The target is a DUF1428 domain-containing protein from Bacillales, with this sequence: MYLEIYLYPVLEENKEQFLKINREAERIYKEYGAIESKTFTAASIQPEYGCSGMVSAVELHESEILMLEINRYHNKDHHSQVLEKVDNDEQIEKLYNQMTKVIDVSRTVRGEFK

The starting binder is a nanobody, numbered sequentially along its chain: QVQLVESGGGLVQPGGSLRLSCAASGIDISRNRMGWYRQAPGKQRELVARSYKFLPSEYADSVKGRFTISRDNDKSTVYLQMNSLKPEDTAVYYCNIRERGLMGGVGEESWGQGTQVTVSS

All structures and outcomes here are computed predictions, not experimental measurements.

Suppose someone claims that replacing binder Arg31 with Gln and Arg100 with Pro makes a better binder. Would you agree? The prediction disagrees: it binds worse. In the starting design, our template until something beats it, Arg31 in the CDR1 loop forms a salt bridge with target Glu112. Arg100 in CDR3 rests against target Leu83 and pairs with Asp87. Both charges are lost, and the variant cannot be placed reliably on the target, so we cannot divide the blame.

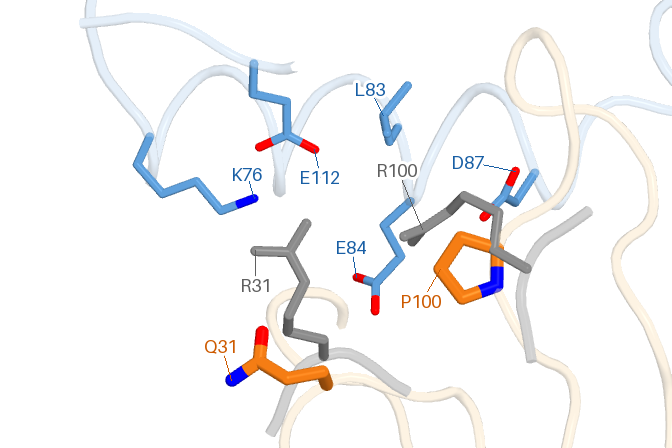
Arg31 to Gln and Arg100 to Pro, with old side chains gray, new ones orange, and target residues, including Asp87 and Glu112, blue. Here and below, any dashes link polar atoms that lie close in one sampled model; the discussion ignores those that don't recur across predictions.

Do Arg31 to Lys and Arg100 to Val together make the association less stable? Yes, it is predicted to be less stable. Lysine keeps a positive charge at position 31, but valine cannot reproduce the salt bridge from Arg100 to target Asp87. That is a plausible cause, although the new contacts are uncertain and either replacement could be responsible.

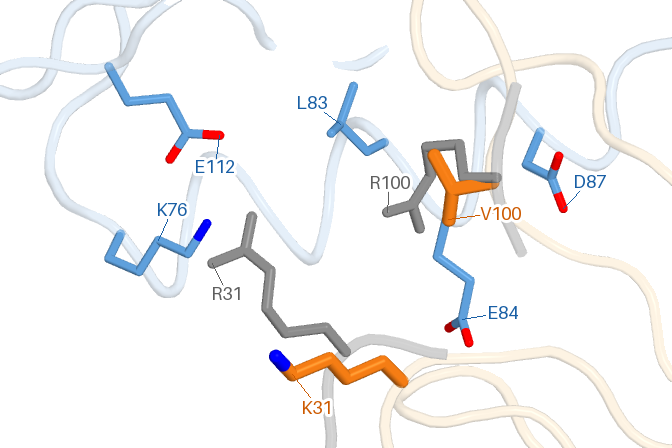
Arg31 to Lys and Arg100 to Val, with target Lys76, Leu83, Asp87 and Glu112.

Will the target be bound less tightly after Met103 to Phe and Gly104 to His? Yes, less tightly, by prediction. In CDR3, Met103 nestles among the target's helical residues Ala25, Leu95, Tyr96 and Met99, while Gly104 only grazes the surface. No dependable arrangement emerges for the variant; perhaps rigid rings fit poorly where a flexible chain and a glycine sat.

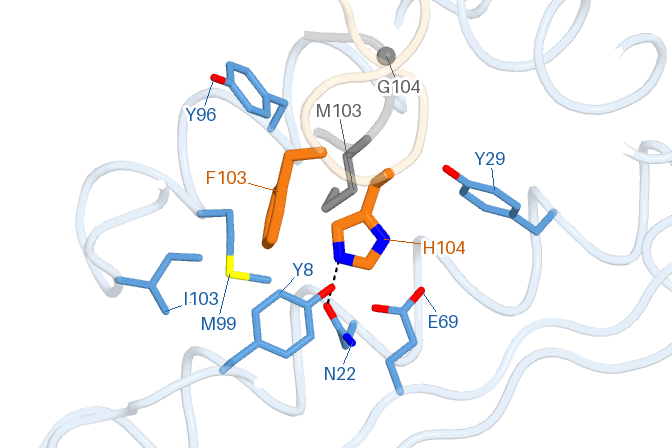
Met103 to Phe and Gly104 to His, with target Tyr8, Tyr29, Tyr96 and Met99.

What effect would you expect from Phe54 to Leu with Met103 to Glu? The pair is expected to diminish binding. Phe54 in CDR2 lies along a target helix, against Asp77, Ser80, Gln81 and Glu84. Leucine offers less surface, and glutamate would bring a charge into methionine's largely nonpolar surroundings. Either could hurt, and the variant's position is unresolved.

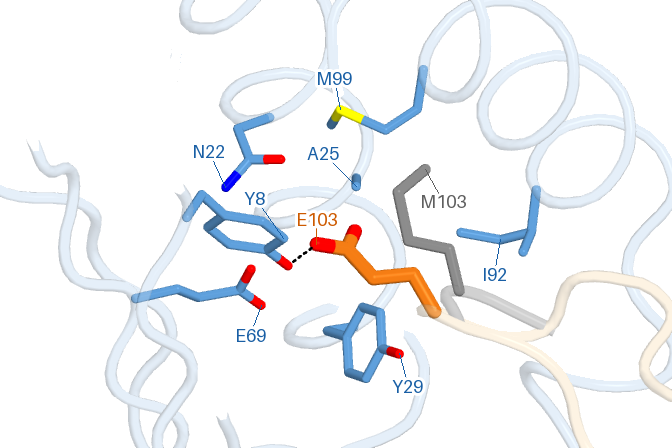
Met103 to Glu, with target Ala25, Tyr29, Ile92 and Met99.

Would you agree that Arg31 to Trp, on its own, makes a better binder? You should disagree, since predicted binding is worse. Arg31 sits near the like charges of target Lys76 and Arg110, but also pairs with Glu112. Tryptophan's contacts cannot be established, so we can only infer that losing the salt bridge, or adding bulk, outweighs any relief from repulsion.

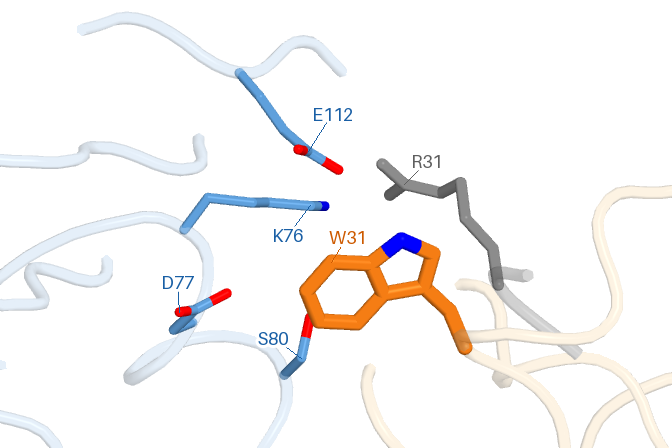
Arg31 to Trp, with target Lys76, Asp77, Ser80 and Glu112.

Does Gly101 to Leu make the association less stable? No, the modelled association becomes more stable. This CDR3 glycine has no lasting contact, whereas leucine settles against target Tyr96, plausibly covering part of its aromatic ring. The binder's neighboring residues adjust: Leu102 gives up its own contact with Tyr96, and Arg100 gains a hydrogen bond to target Tyr29. This variant becomes the template.

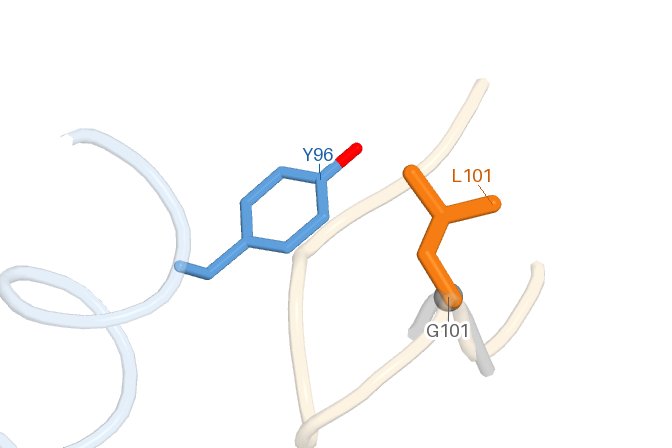
Gly101 to Leu, with target Tyr96.

Will the target be held less tightly after Phe54 to Leu alone? Yes, far less tightly in the prediction. This trial separates the replacement from its earlier partner and shows that it is harmful by itself. The variant finds no trustworthy placement, suggesting that branched leucine cannot match a flat ring along the target helix from Asp77 to Glu84.

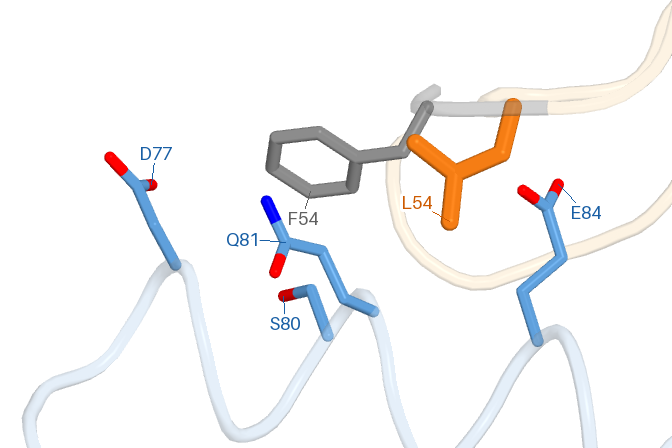
Phe54 to Leu, with target Asp77, Ser80, Gln81 and Glu84.

What should Tyr52 to Val do to binding? It is expected to diminish it greatly. In the template, this CDR2 tyrosine leans on target Glu84. Valine is short and may simply fail to reach the helix, though the computed complex is too uncertain to confirm that.

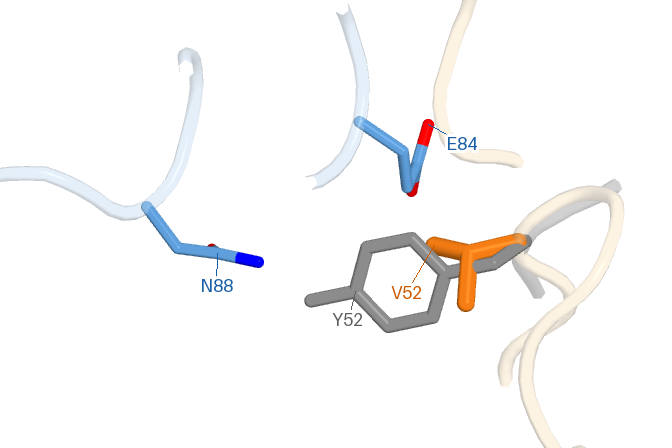
Tyr52 to Val, with target Glu84 and Asn88.

Say I claim that Leu102 to Pro improves on the template. Agree or disagree? Disagree; it is predicted to bind worse. Leu102 in CDR3 meets target Val105 and the strand residues Tyr6 and Tyr8, a patch well suited to a greasy side chain. Proline's contacts are unknown, but it probably covers less of this patch and also constrains the loop.

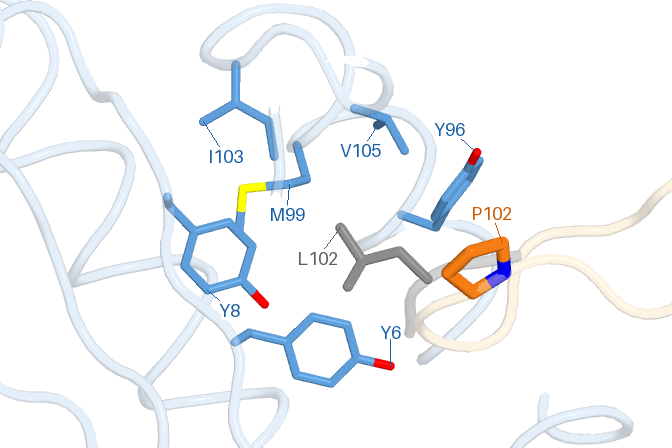
Leu102 to Pro, with target Tyr6, Tyr8, Tyr96 and Val105.

Does Gly104 to Val destabilize the association? Yes, the computed association is much less stable. Gly104 just brushes target Tyr29, Asp87 and Ile92, yet light contact need not mean spare room. The variant has no reliable fit, and the likely reading is that CDR3 needs glycine's small size or backbone freedom here.

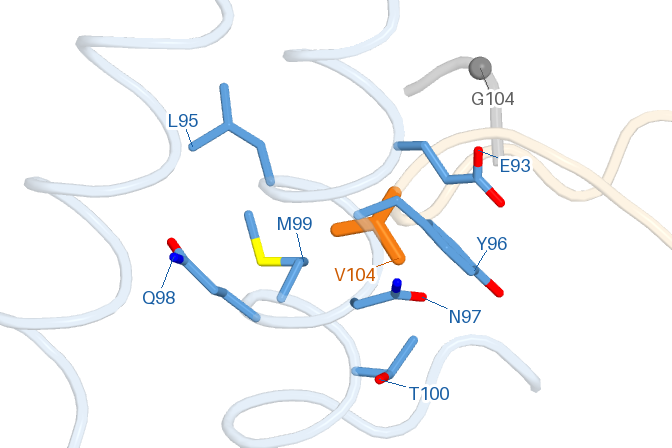
Gly104 to Val, laid onto the template's pose, with target Glu93, Leu95, Tyr96 and Met99.

Will the target be bound less tightly after Tyr52 to Phe and Phe54 to Gly? Yes, predicted binding is far weaker. Position 52, beside target Glu84, loses only a hydroxyl, while position 54 loses the whole ring that lies on the helix. Given the leucine result, I suspect the latter, but a paired trial with an unsettled structure cannot prove it.

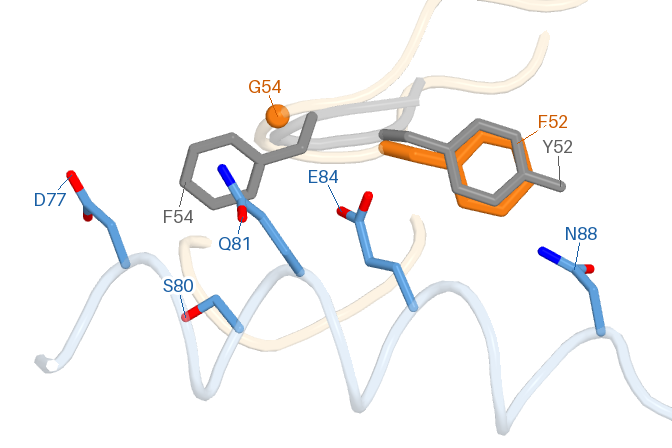
Tyr52 to Phe and Phe54 to Gly, laid onto the template's pose, with target Asp77, Gln81, Glu84 and Asn88.

What is the likely effect of Met103 to Ser with Gly104 to Leu? They are expected to diminish binding. Small, polar serine is unlikely to fill methionine's place beside target Leu95 and Met99, and leucine adds bulk where valine was poorly tolerated. The new contacts are unclear, but moving the large nonpolar side chain along by one residue does not appear to compensate.

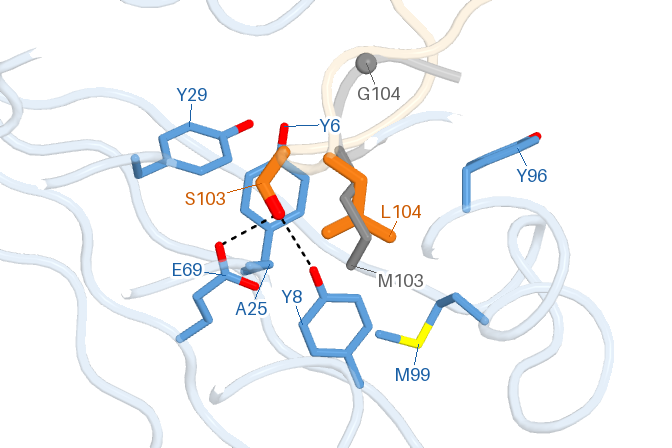
Met103 to Ser and Gly104 to Leu, with target Ala25, Tyr29, Tyr96 and Met99.

Would you accept that Leu101 to Ile gives a better binder? The prediction says otherwise; it binds worse. Leu101 rests on target Tyr96, and isoleucine is just as large and similarly nonpolar, but branches closer to the backbone. Shape may therefore matter here, though there is no credible structure to show how.

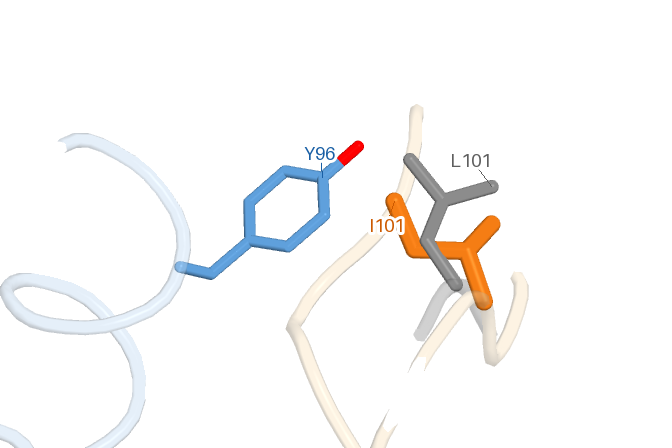
Leu101 to Ile, with target Tyr96.

Is the association less stable after Arg33 to Met? Yes, it is computed to be less stable. In the template, Arg33 of CDR1 forms a hydrogen bond with target Asn88. Methionine keeps much of the length but has neither the charge nor a side-chain donor. Its placement is uncertain, but the polar tip seems to be what counts.

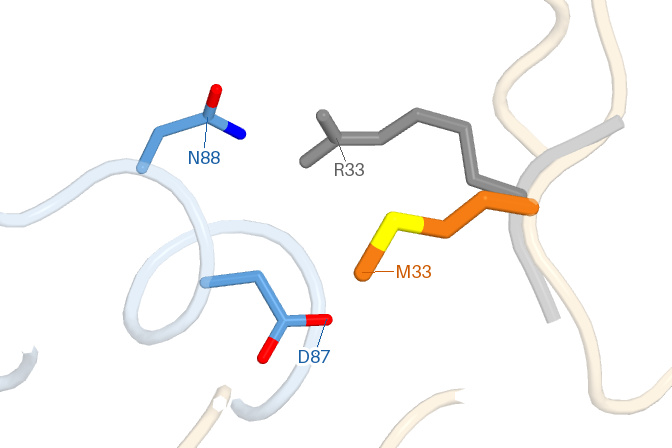
Arg33 to Met, with target Asp87 and Asn88.

Will the target be held less tightly after Val106 to Ser? No, more tightly, according to the prediction. This CDR3 valine makes no persistent contact, whereas serine forms hydrogen bonds with the target's helical Glu93, involving both side chain and backbone. A small hydroxyl suits a carboxylate, which may explain the gain. Elsewhere, binder Leu102 regains target Tyr96, Met103 trades contact with target Ala25 for a backbone hydrogen bond with Tyr29, and binder Lys53 loses a salt bridge to target Asp77. The template now carries Leu101 and Ser106.

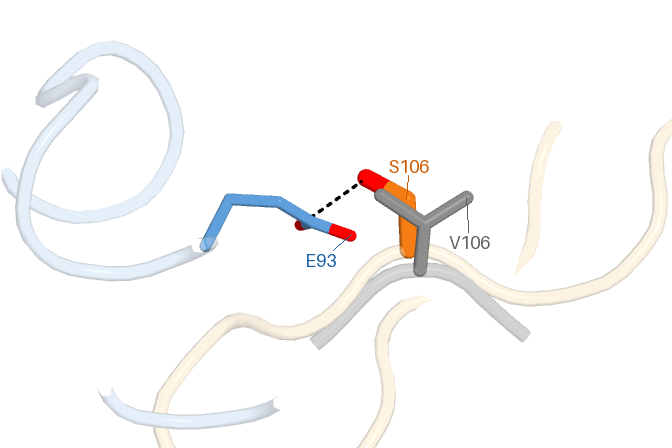
Val106 to Ser, with target Glu93.

Briefly, what do you expect from Arg100 to Lys? It is expected to diminish binding sharply. Arg100 lies against target Leu83, forms a salt bridge with Asp87 and hydrogen bonds to Tyr29. Lysine retains the charge, yet yields no convincing complex. Presumably arginine's broad, flat tip can serve these partners together in a way that a single amino group cannot.

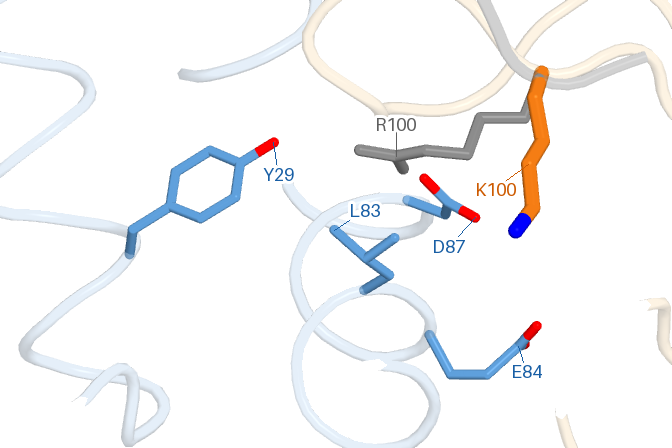
Arg100 to Lys, with target Tyr29, Leu83, Glu84 and Asp87.

Someone proposes that Gly105 to Trp makes a better binder. Do you agree? Better to disagree, as it is predicted to bind far worse. Gly105 in CDR3 skims target Ile92, Glu93 and Tyr96. We cannot tell where tryptophan settles, but so large a ring could crowd that helical surface or distort the loop.

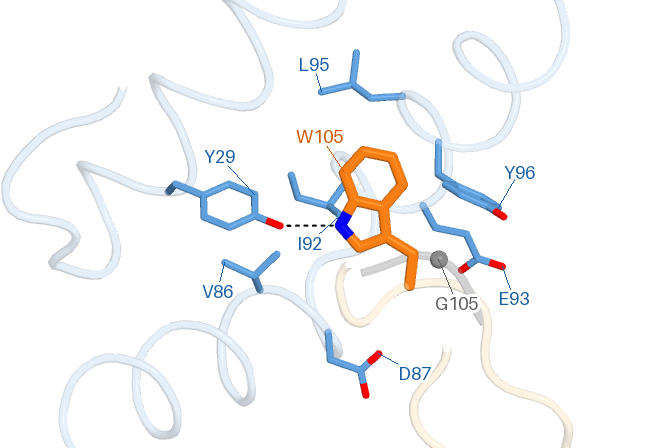
Gly105 to Trp, with target Tyr29, Ile92, Glu93 and Tyr96.

Do Tyr52 to Lys and Phe54 to Tyr make the association less stable? No, it is predicted to become far more stable. Lysine is long enough to keep the old tyrosine's contact with target Glu84 and its hydrogen bond to Asn88. Tyr54 preserves the ring along the helix and adds a hydrogen bond to target Asp77, while binder Arg33 gains a salt bridge with target Asp87. The added hydroxyl is an attractive explanation, but neither replacement is tested alone, so the credit belongs to the pair. Both enter the template.

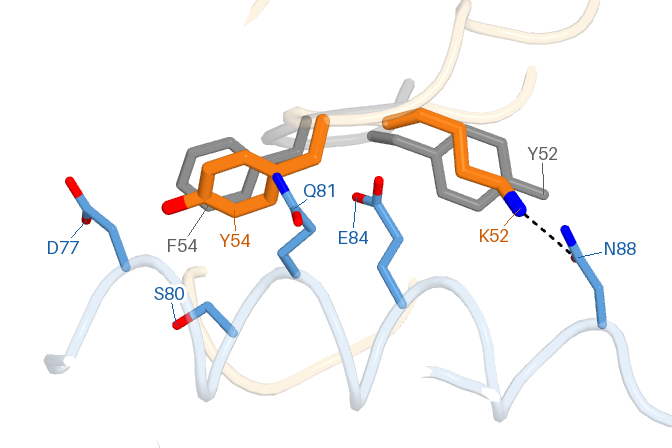
Tyr52 to Lys and Phe54 to Tyr, with target Asp77, Ser80, Gln81, Glu84 and Asn88.

Will the target be bound less tightly after Pro56 to Ala? No, about equally tightly in the prediction. Neither residue makes a consistent target contact from this CDR2 position. Other contacts shuffle: binder Arg33 gains packing against target Asp87, Lys52 moves its hydrogen bond from target Asn88 to the backbone of Glu84, and binder Arg100 loses its hydrogen bond to target Tyr29 and its packing against Asp87. With no clear net gain, the template keeps proline.

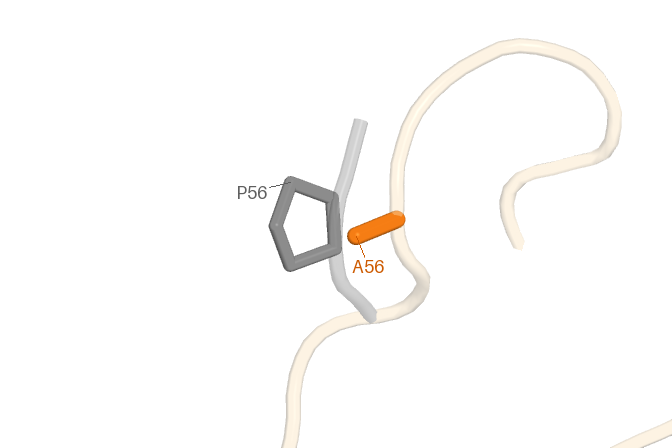
Pro56 to Ala, with no target residue near enough to be drawn.

The best design overall combines Tyr52 to Lys, Phe54 to Tyr, Gly101 to Leu and Val106 to Ser. Its interface is modelled with confidence, and it is predicted to bind far better than the start. Its sequence is: QVQLVESGGGLVQPGGSLRLSCAASGIDISRNRMGWYRQAPGKQRELVARSKKYLPSEYADSVKGRFTISRDNDKSTVYLQMNSLKPEDTAVYYCNIRERLLMGGSGEESWGQGTQVTVSS

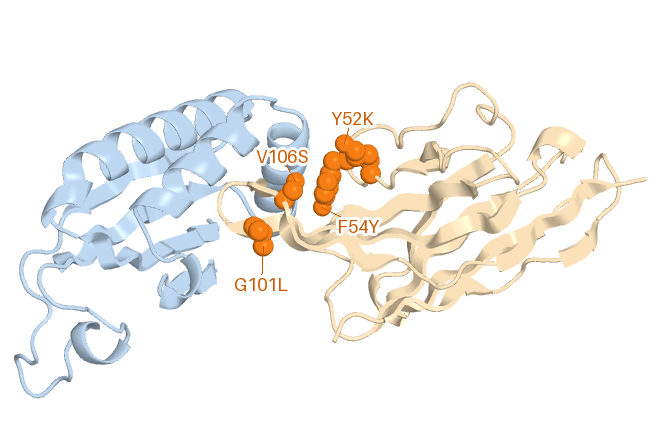
The whole final complex, with the target pale blue, the binder pale orange and side chains that differ from the start as orange spheres.

So what does this target want from a binder? Along the target helix from Asp77 to Asn88, the predictions favor an aromatic ring at binder position 54 and a long side chain with a polar tip at 52, with Tyr54 and Lys52 the best pairing tried. They also favor binder arginines facing acidic target residues: Arg31 toward Glu112, and Arg33 and Arg100 toward Asp87. At position 100, positive charge alone is not enough.

For the nonpolar surface around target Tyr6, Tyr8, Tyr96 and Met99, they favor Leu101, Leu102 and Met103 in CDR3, followed by glycines at 104 and 105 and a small hydrogen-bonding serine at 106 for target Glu93. They argue against adding bulk at those glycines, removing the ring at 54, shortening 52 to valine, or putting proline at 102. Even a similar-looking replacement, such as isoleucine at 101, can weaken predicted binding.